Mutational analysis of a nanobody designed against an FxLYD domain-containing protein

The target was an FxLYD domain-containing protein from Streptomycetaceae, or possibly one domain of it, with the sequence: MTAGAADSGGRIPVDVTATNHGSDTADFTVAVDFQDASGNLLDATVASVDQVGAGQSKTVTVHSNRSLSGTVSVQVASALRH

The starting binder was a 125-residue nanobody (VHH) with the sequence: QVQLVETGGGLVQAGGSLRLSCAASGRTSSIELMAWFRQAPGTEREFVALIFDFGYARYADSVKGRFVISRDNDKNMAYLQMNSLKSEDTAIYYCGAGSLDKPLSLLDEDYYDYWGQGTQVTVSS

This is the structural model for those sequences.
């Protein structure tokens, strides 16, 4: 999803949206990785997007748990949980 | 409530390989995240690799391309395949485990709730 500008503490916010294409309410776990321009891992965190109804989307905001500076790219990977 | 036991450490020549194993027992259903850290004398324990229960893995830059973390959820095992070993890889390797409910970096040892006793890896020239 979308990463915002660093806050005053250097933490980078990320809006994570999970969309449930299934038929039952589901929980999602989303890994969120922060990398420098060379692809080195600067920080990793997790977002839980819980109780997403069938056919619905839900957004949560998480932050990096380290202060980060310079060019930072964000990668996500998700898994469906019930 | 969760016990972790590392095995597979030893003495190996530079350029060689070792495979570490971490066996989890107890209330293992709460283990969503497993990781390997290492500590050389005079240093802090440093992140090596992590893996989620859904198979997503990440590595420290110093080991990327040489180490592979994997896990077997049915057997409650995690593994670290260490290839192209260097003298700089000499350390005590610790297996850590935790749940995904903390506002902490997954790269910090403080994230992990359970730790093994460690296994020594020594890489000789």
């Amino acid at each position: 999803m979308t990463a915002g500008a660093a806050d005053s503490g250097g933490r980078i916010p990320v809006d994570v949206t999970a969309t449930n294409h299934g038929s039952d309410t589901a929980d999602f776990t989303v890994a969120v990785d922060f990398q420098d321009a060379s692809g080195n891992l600067l920080d990793a965190t997790v977002a839980s997007v819980d109780q997403v109804g069938a056919g619905q989307s839900k957004t949560v905001t998480v932050h990096s748990n380290r202060s980060l500076s310079g060019t930072v790219s964000v990668q996500v990977a998700s898994a469906l949980r019930h | 409530q969760v016990q972790l036991v590392e095995t597979g450490g030893g003495l190996v020549q530079a350029g060689g390989s070792l495979r570490l194993s971490c066996a989890a027992s107890g209330r293992t259903s709460s283990i969503e995240l497993m990781a390997w850290f290492r500590q050389a004398p005079g240093t802090e324990r440093e992140f090596v690799a992590l893996i989620f229960d859904f198979g997503y893995a990440r590595y420290a830059d110093s080991v990327k391309g040489r180490f592979v973390i994997s896990r077997d959820n049915d057997k409650n095992m995690a593994y670290l395949q260490m290839n192209s070993l260097k003298s700089e890889d000499t350390a005590i390797y610790y297996c850590g485990a935790g749940s995904l409910d903390k506002p902490l970096s997954l790269l910090d040892e403080d994230y992990y709730d359970y730790w093994g006793q460690g296994t020594q890896v020594t890489v000789s020239s």

The site lay mostly on the target's strands and combined small residues such as Ala31, Ala44, Val46 and Ala79 with the acidic Asp33 and Asp43. Neighbouring target loops supplied Leu41, Asn65, Arg66 and Arg81. The binder met this surface with its CDR2 and CDR3 loops and part of its framework. Residues were numbered sequentially along each chain, not by an antibody convention.

All structures and outcomes were computational predictions, with nothing measured in the laboratory. Each mutant was made from and compared with the current lead, the best design up to that point.

1. Phe54Tyr added a hydroxyl to a CDR2 ring that rested on target Ala79. The binder with this mutation was predicted to underperform the starting design, which remained the current lead. Tyr54 left Ala79, lay against target Ser78 and Leu80, and hydrogen-bonded to Ser78. Binder Tyr56 also reached Ser78, but both it and binder Arg58 stopped packing against target Asp33. The new polar contact apparently did not repay the lost packing.

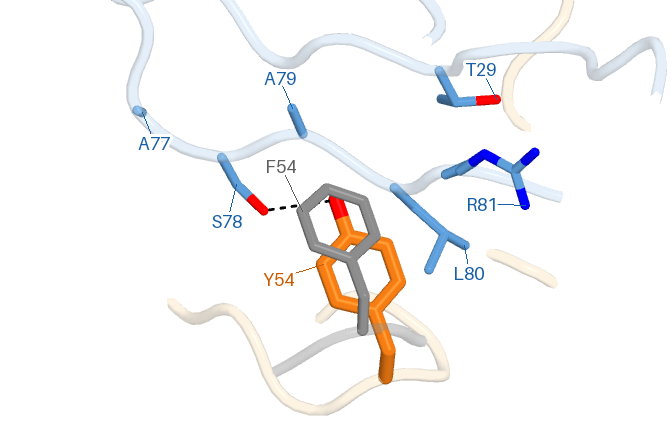
Phe54Tyr is shown near target Ser78, Ala79 and Leu80, with the old side chain in gray, the new one in orange and target residues in blue. The close-ups each come from a single predicted structure, whose polar contacts are dashed; the text goes by what most predictions agree on, which may be fewer bonds.

2. Tyr56Arg in CDR2 was combined with Leu104Gly in CDR3. Tyr56 had touched target Ala31, Asp33 and Ala77 and hydrogen-bonded to Asp33, while the Leu104 backbone had bonded to target Asn65. The pair probably left the binder holding the target far less tightly, according to the prediction, and was discarded. Arg56 bonded to the backbone of target Val76 and Ala77 but gave up Ala31 and Asp33. Gly104 kept its backbone bond and added one to target Thr45. Lost tyrosine contacts or a more flexible CDR3 could each have contributed.

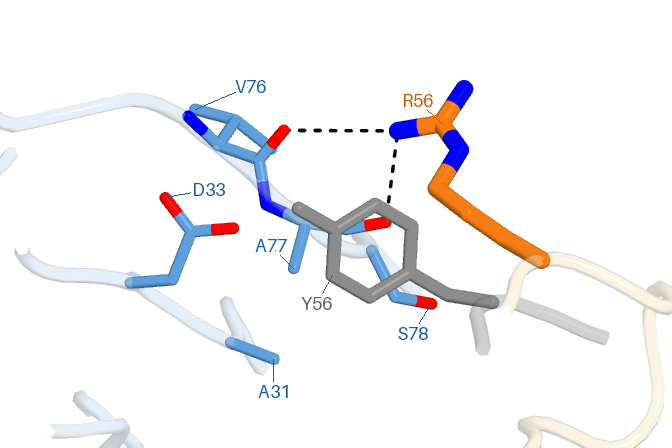
Tyr56Arg is shown with target Ala31, Asp33, Val76 and Ala77.

3. Tyr56Ile replaced the same Asp33-bonded tyrosine, and Asp108Thr replaced a CDR3 acid that formed a salt bridge with target Arg66. Adding both to the binder was expected to make binding weaker, and neither was kept. Ile56 touched only target Ser78, and Thr108 scarcely reached Arg66. Each mutation removed a polar interaction with a charged target residue, so either could have accounted for the decline.

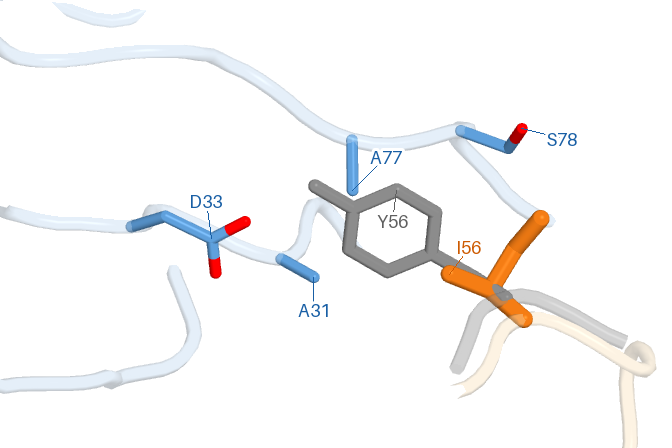
Tyr56Ile is shown with target Ala31, Asp33, Ala77 and Ser78.

4. Pro103Glu changed a CDR3 residue that only grazed target Asn65. This mutation strengthened predicted binding, and the mutant became the current lead. Glu103 made equally little contact with Asn65, so the contacts did not explain the gain. Proline restricts the backbone, and its removal may have let the loop settle more comfortably.

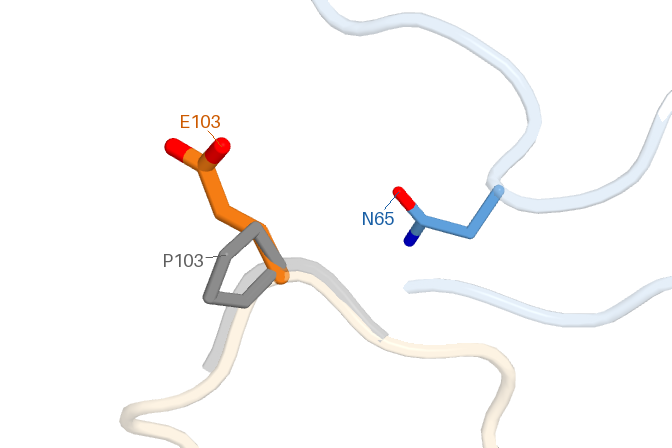
Pro103Glu is shown beside target Asn65.

5. Arg58His altered a CDR2 residue that, in the current lead, lay against target Asp33 and Leu41, formed a salt bridge with Asp33 and hydrogen-bonded to target Gln75. The binder with Arg58His was predicted to bind less well than the lead and was set aside. His58 retained the packing and hydrogen-bonded to Asp33, but lacked the salt bridge and the Gln75 bond. The shorter, largely neutral side chain seemed to surrender these interactions with nothing gained elsewhere.

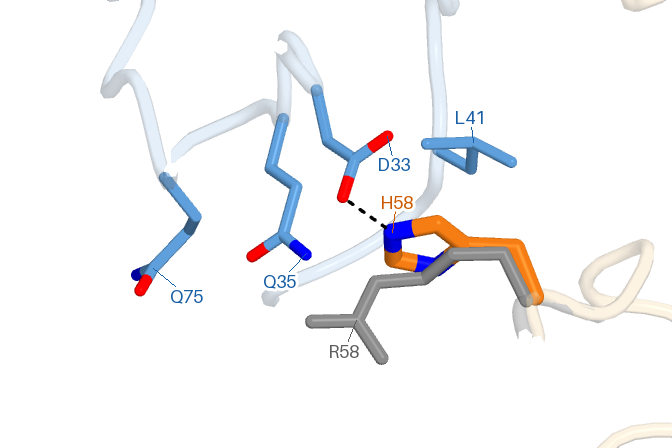
Arg58His is shown with target Asp33, Leu41 and Gln75.

6. Ser105Gly removed a CDR3 side chain from a position that hydrogen-bonded to target Asp43 and Arg66. In the model, this left the binder attached much less tightly, and the lead was unchanged. Gly105 made only marginal contact with the target, and binder Leu107 also lost its packing against Arg66. The small serine hydroxyl probably both engaged the charged pair and helped hold the neighbouring part of the loop in place.

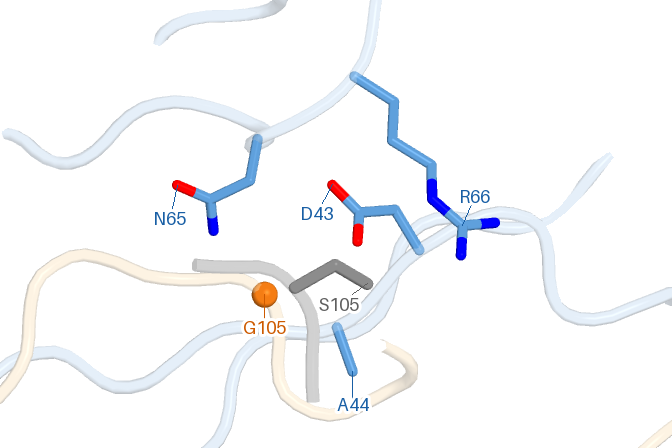
Ser105Gly is shown with target Asp43, Ala44, Asn65 and Arg66.

7. Leu106Ile changed the branching of a CDR3 residue that sat against target Ala44 and Thr45 and shared a backbone-to-backbone hydrogen bond with Ala44. The mutation was expected to make binding weaker and was not retained. Ile106 preserved both interactions with Ala44 but no longer touched Thr45. Because the two side chains are alike in size and hydrophobicity, the result suggested that shape mattered here.

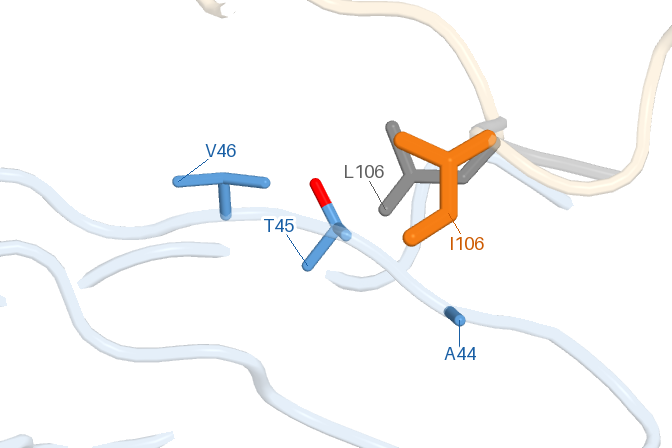
Leu106Ile is shown with target Ala44, Thr45 and Val46.

8. Phe54Gln put a polar amide in place of the CDR2 ring that contacted target Ala79. It greatly weakened computed binding and was dropped. Gln54 hydrogen-bonded to target Ser78 but did not pack against Ala79. Nearby, binder Tyr56 lost its contact with target Ala31 and its bond to Asp33, and binder Arg58 lost its bond to target Gln75. As with tyrosine at this position, exchanging nonpolar contact for a bond to Ser78 appeared to be a poor trade that also disturbed the rest of CDR2.

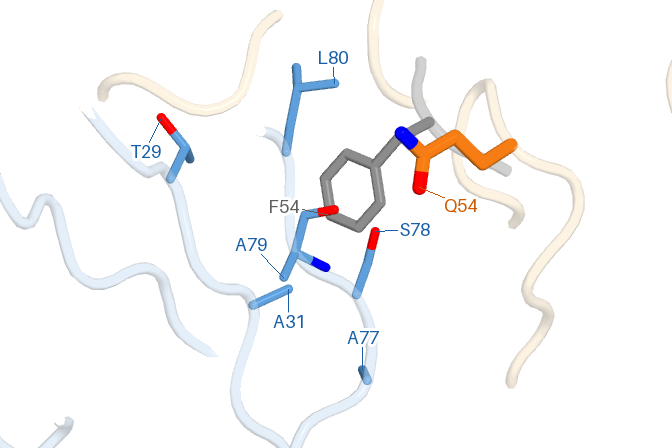
Phe54Gln is shown with target Thr29, Ala31, Ser78 and Ala79.

9. Tyr56Leu and Arg58Lys changed two CDR2 residues that both engaged target Asp33. The tyrosine also touched target Ala31 and Ala77, and the arginine target Leu41 and Gln75. The binder with both mutations fell short of the current lead in predicted binding and was not pursued. Leu56 contacted only Ala77, while Lys58 kept the salt bridge but lost Leu41 and Gln75. Preserving the charge pair was apparently insufficient when the surrounding contacts went, although the two effects could not be separated.

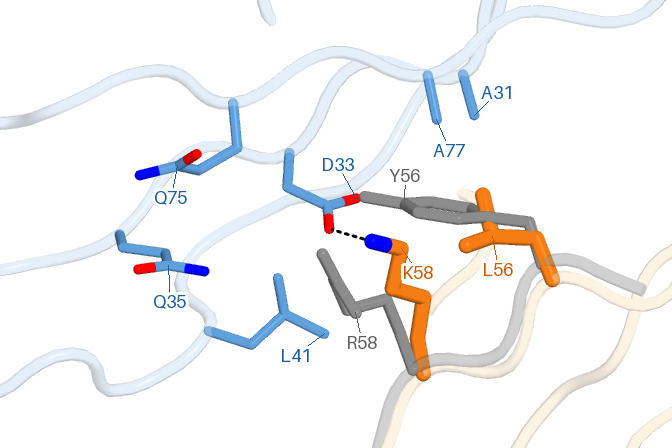
Tyr56Leu and Arg58Lys are shown with target Ala31, Asp33, Leu41, Gln75 and Ala77.

10. Leu104Tyr enlarged a CDR3 residue whose only contact was a hydrogen bond from its backbone to target Asn65. The prediction was that this left the binder binding less tightly, so leucine stayed. Tyr104 made the same backbone bond and gained nothing through its ring. The contacts offered no explanation for the decline.

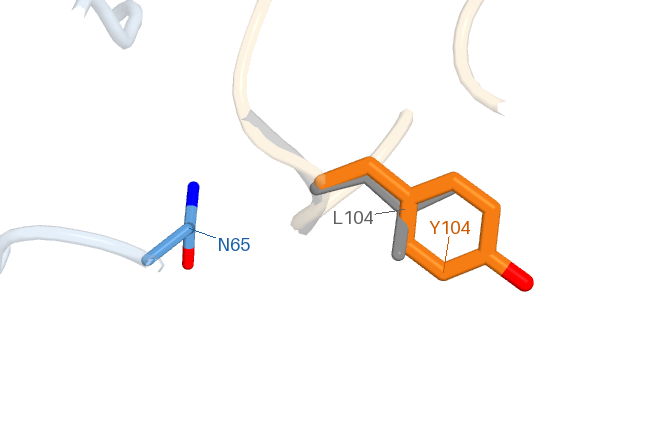
Leu104Tyr is shown beside target Asn65.

11. Leu100Tyr introduced an aromatic ring at a CDR3 position that touched target Val46. Adding it to the binder was expected to make binding tighter, and it joined Pro103Glu in the current lead. Tyr100 kept Val46 and extended to target Thr29, while binder Phe52 and Leu106 also closed onto Val46. The larger side chain plausibly completed a hydrophobic cluster around this valine, drawing on both CDR2 and CDR3.

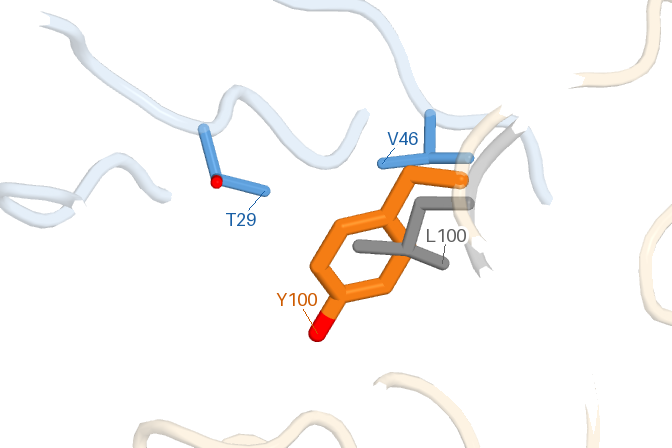
Leu100Tyr is shown with target Thr29 and Val46.

12. Leu106Ala shortened the CDR3 leucine that now covered target Ala44, Thr45 and Val46. The truncation sharply weakened modelled binding and was rejected. Ala106 retained the backbone bond and packing with Ala44 but reached neither of the other residues. Together with the isoleucine mutant, this suggested that backbone pairing needed the support of a side chain extending along the target strand.

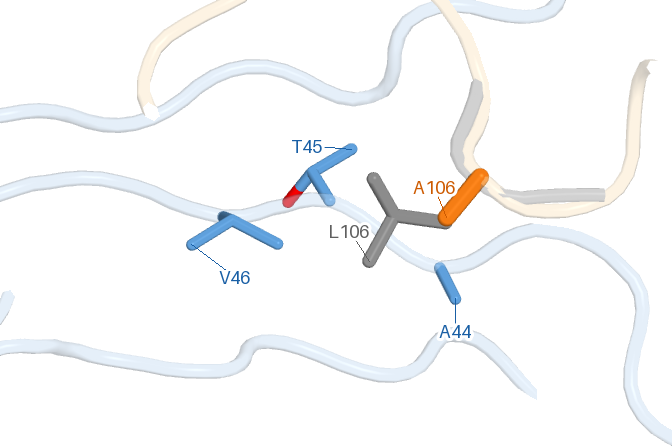
Leu106Ala is shown with target Ala44, Thr45 and Val46.

13. Phe52Tyr and Arg58Val were made together in CDR2. Phe52 had rested on target Ala31 and Val46, and Arg58 had engaged target Asp33, Leu41 and Gln75. The binder with this pair was predicted to outbind the current lead and replaced it. Tyr52 kept the ring contacts and added a hydrogen bond to the backbone of target Thr45. Val58 still packed against Asp33 and Leu41, without the salt bridge or the Gln75 bond. The salt bridge was therefore dispensable in this setting. The new hydrogen bond or the compact valine may have helped, but neither mutation was tested alone.

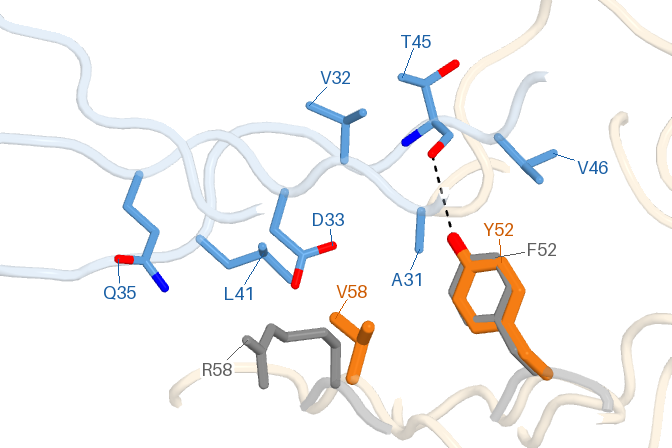
Phe52Tyr and Arg58Val are shown with target Ala31, Asp33, Leu41, Thr45 and Val46.

14. Leu107Ala was paired with Tyr111His in CDR3. Leu107 had nestled among target Leu41, Asp43, Ala44 and Arg66, whereas Tyr111 only brushed target Val46. The mutations were predicted to leave the binder far less tightly bound, and both were discarded. The mutant could not be placed reliably on the target, so no new contacts could be assigned. Loss of the well-surrounded leucine seemed the likelier cause, but a role for Tyr111 in supporting the loop was not excluded.

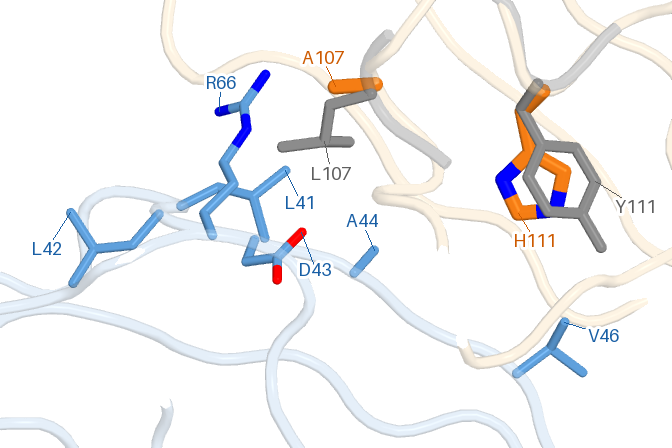
Leu107Ala and Tyr111His are superimposed on the earlier design's pose, with target Leu41, Asp43, Ala44, Val46 and Arg66.

15. Phe54Ile placed a branched aliphatic side chain where the CDR2 ring now touched target Thr29 and Ala79. This was expected to make binding tighter, and the mutant became the current lead. Ile54 kept both contacts and added target Ser78. Elsewhere, binder Glu32 formed a salt bridge with target Arg81, binder Phe47 met target Leu41, and binder Tyr52 bonded to the backbone of target Val32. Binder Tyr56 lost packing against target Asp33 but kept its hydrogen bond. Unlike tyrosine and glutamine, isoleucine was wholly nonpolar and stayed on Ala79, and its smaller size than phenylalanine may have allowed a closer fit.

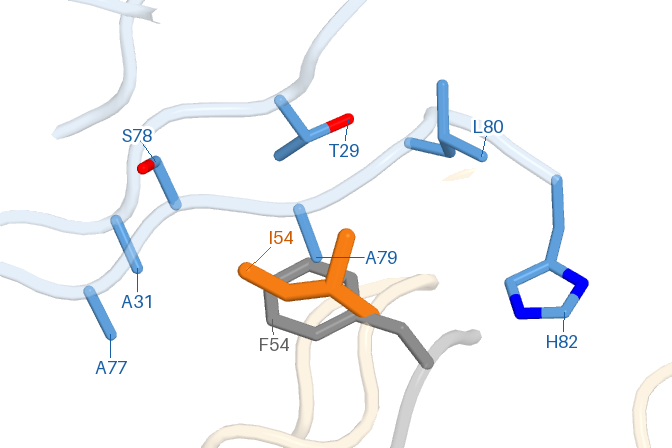
Phe54Ile is shown with target Thr29, Ser78 and Ala79.

16. Tyr100Phe and Leu106Lys changed two CDR3 residues that shared target Val46. Tyr100 also touched target Thr29, and Leu106 lay along target Ala44 and Thr45. The combination severely weakened predicted binding and was not carried forward. No dependable arrangement of the complex emerged. A charge at the largely nonpolar contact of position 106 was a plausible cause, consistent with its sensitivity to isoleucine and alanine, but the loss of the Tyr100 hydroxyl was not examined separately.

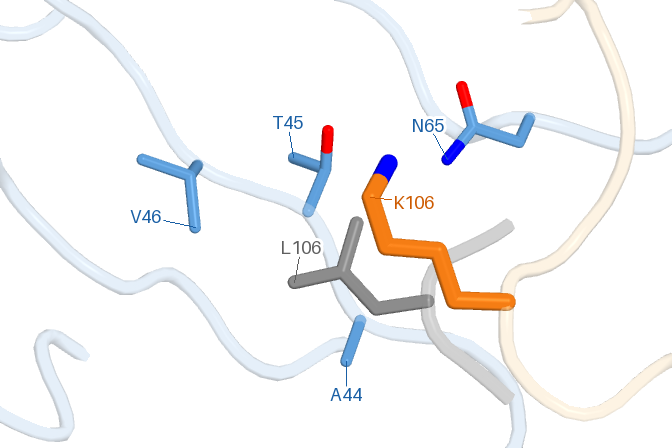
Leu106Lys is shown with target Ala44, Thr45, Val46 and Asn65.

17. Tyr52Gln and Tyr56Phe altered two CDR2 tyrosines. Tyr52 had covered target Ala31 and Val46 and bonded to the backbone of Val32 and Thr45, while Tyr56 had touched target Ala31 and Ala77 and bonded to Asp33. The binder with both mutations was predicted to underperform the current lead by a wide margin, and the lead stood. Gln52 hardly met the target, and Phe56 kept its packing but lacked the hydroxyl for Asp33. Binder Phe47 and Asp53 also lost contact with target Leu41 and Thr29, respectively. Either the missing ring at 52 or the missing hydroxyl at 56, or both, could have loosened the interface.

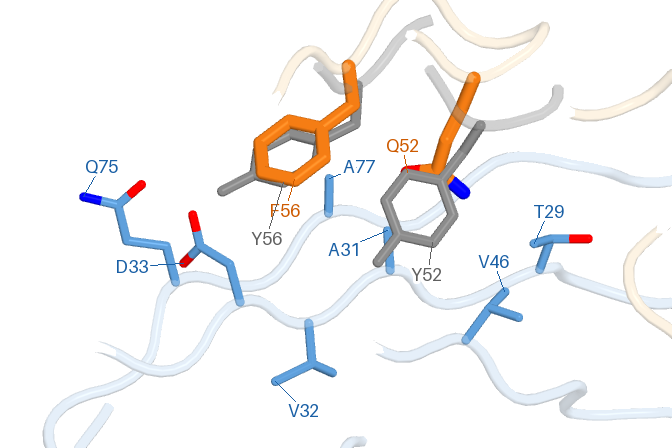
Tyr52Gln and Tyr56Phe are shown with target Ala31, Val32, Asp33, Val46 and Ala77.

The best design overall was mutant 15, which carried Phe52Tyr, Phe54Ile, Arg58Val, Leu100Tyr and Pro103Glu. It was predicted to bind far better than the starting nanobody, and its interface was modelled with confidence. Its sequence was: QVQLVETGGGLVQAGGSLRLSCAASGRTSSIELMAWFRQAPGTEREFVALIYDIGYAVYADSVKGRFVISRDNDKNMAYLQMNSLKSEDTAIYYCGAGSYDKELSLLDEDYYDYWGQGTQVTVSS

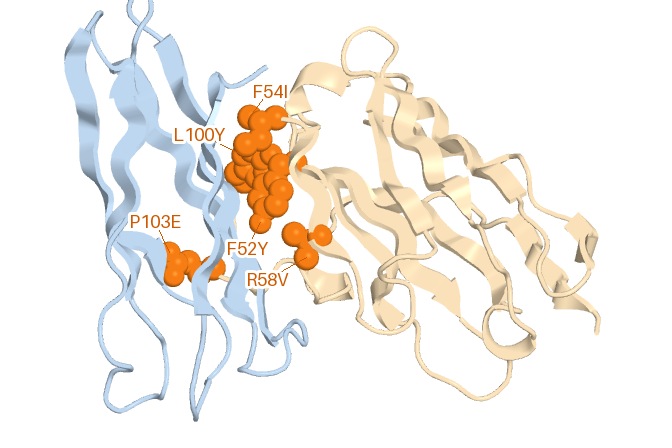
The whole final complex is shown with the target in pale blue, the binder in pale orange and the side chains that differ from the start as orange spheres.

In CDR3, the predictions favored keeping binder residues 105 to 107 intact: serine to bond with target Asp43 and Arg66, leucine at 106 to lie along target Ala44 to Val46, and probably leucine at 107 to fill the space by target Leu41. Tyrosine was preferred to leucine at 100, where it spanned target Thr29 and Val46. Glutamate did better than proline at 103, and leucine better than tyrosine at 104, for reasons the contacts did not reveal. Binder Asp108 retained its salt bridge to target Arg66, though its value was never isolated.

In CDR2, the predictions favored a nonpolar side chain at 54 against target Ala79, with isoleucine the best of those tried. They also favored Tyr52 together with Val58, a pair that provided packing and hydrogen bonds to the target backbone. Tyrosine appeared to suit 56, with its ring on target Ala31 and Ala77 and its hydroxyl at Asp33, although every replacement there came with a second mutation. The changes to avoid, by these predictions, were polar groups at 54, glycine at 105, and shortening, rebranching or probably charging the leucine at 106. Overall, the modelled target preferred closely fitted hydrophobic side chains over its small strand residues, with hydrogen bonds that added to this packing instead of displacing it.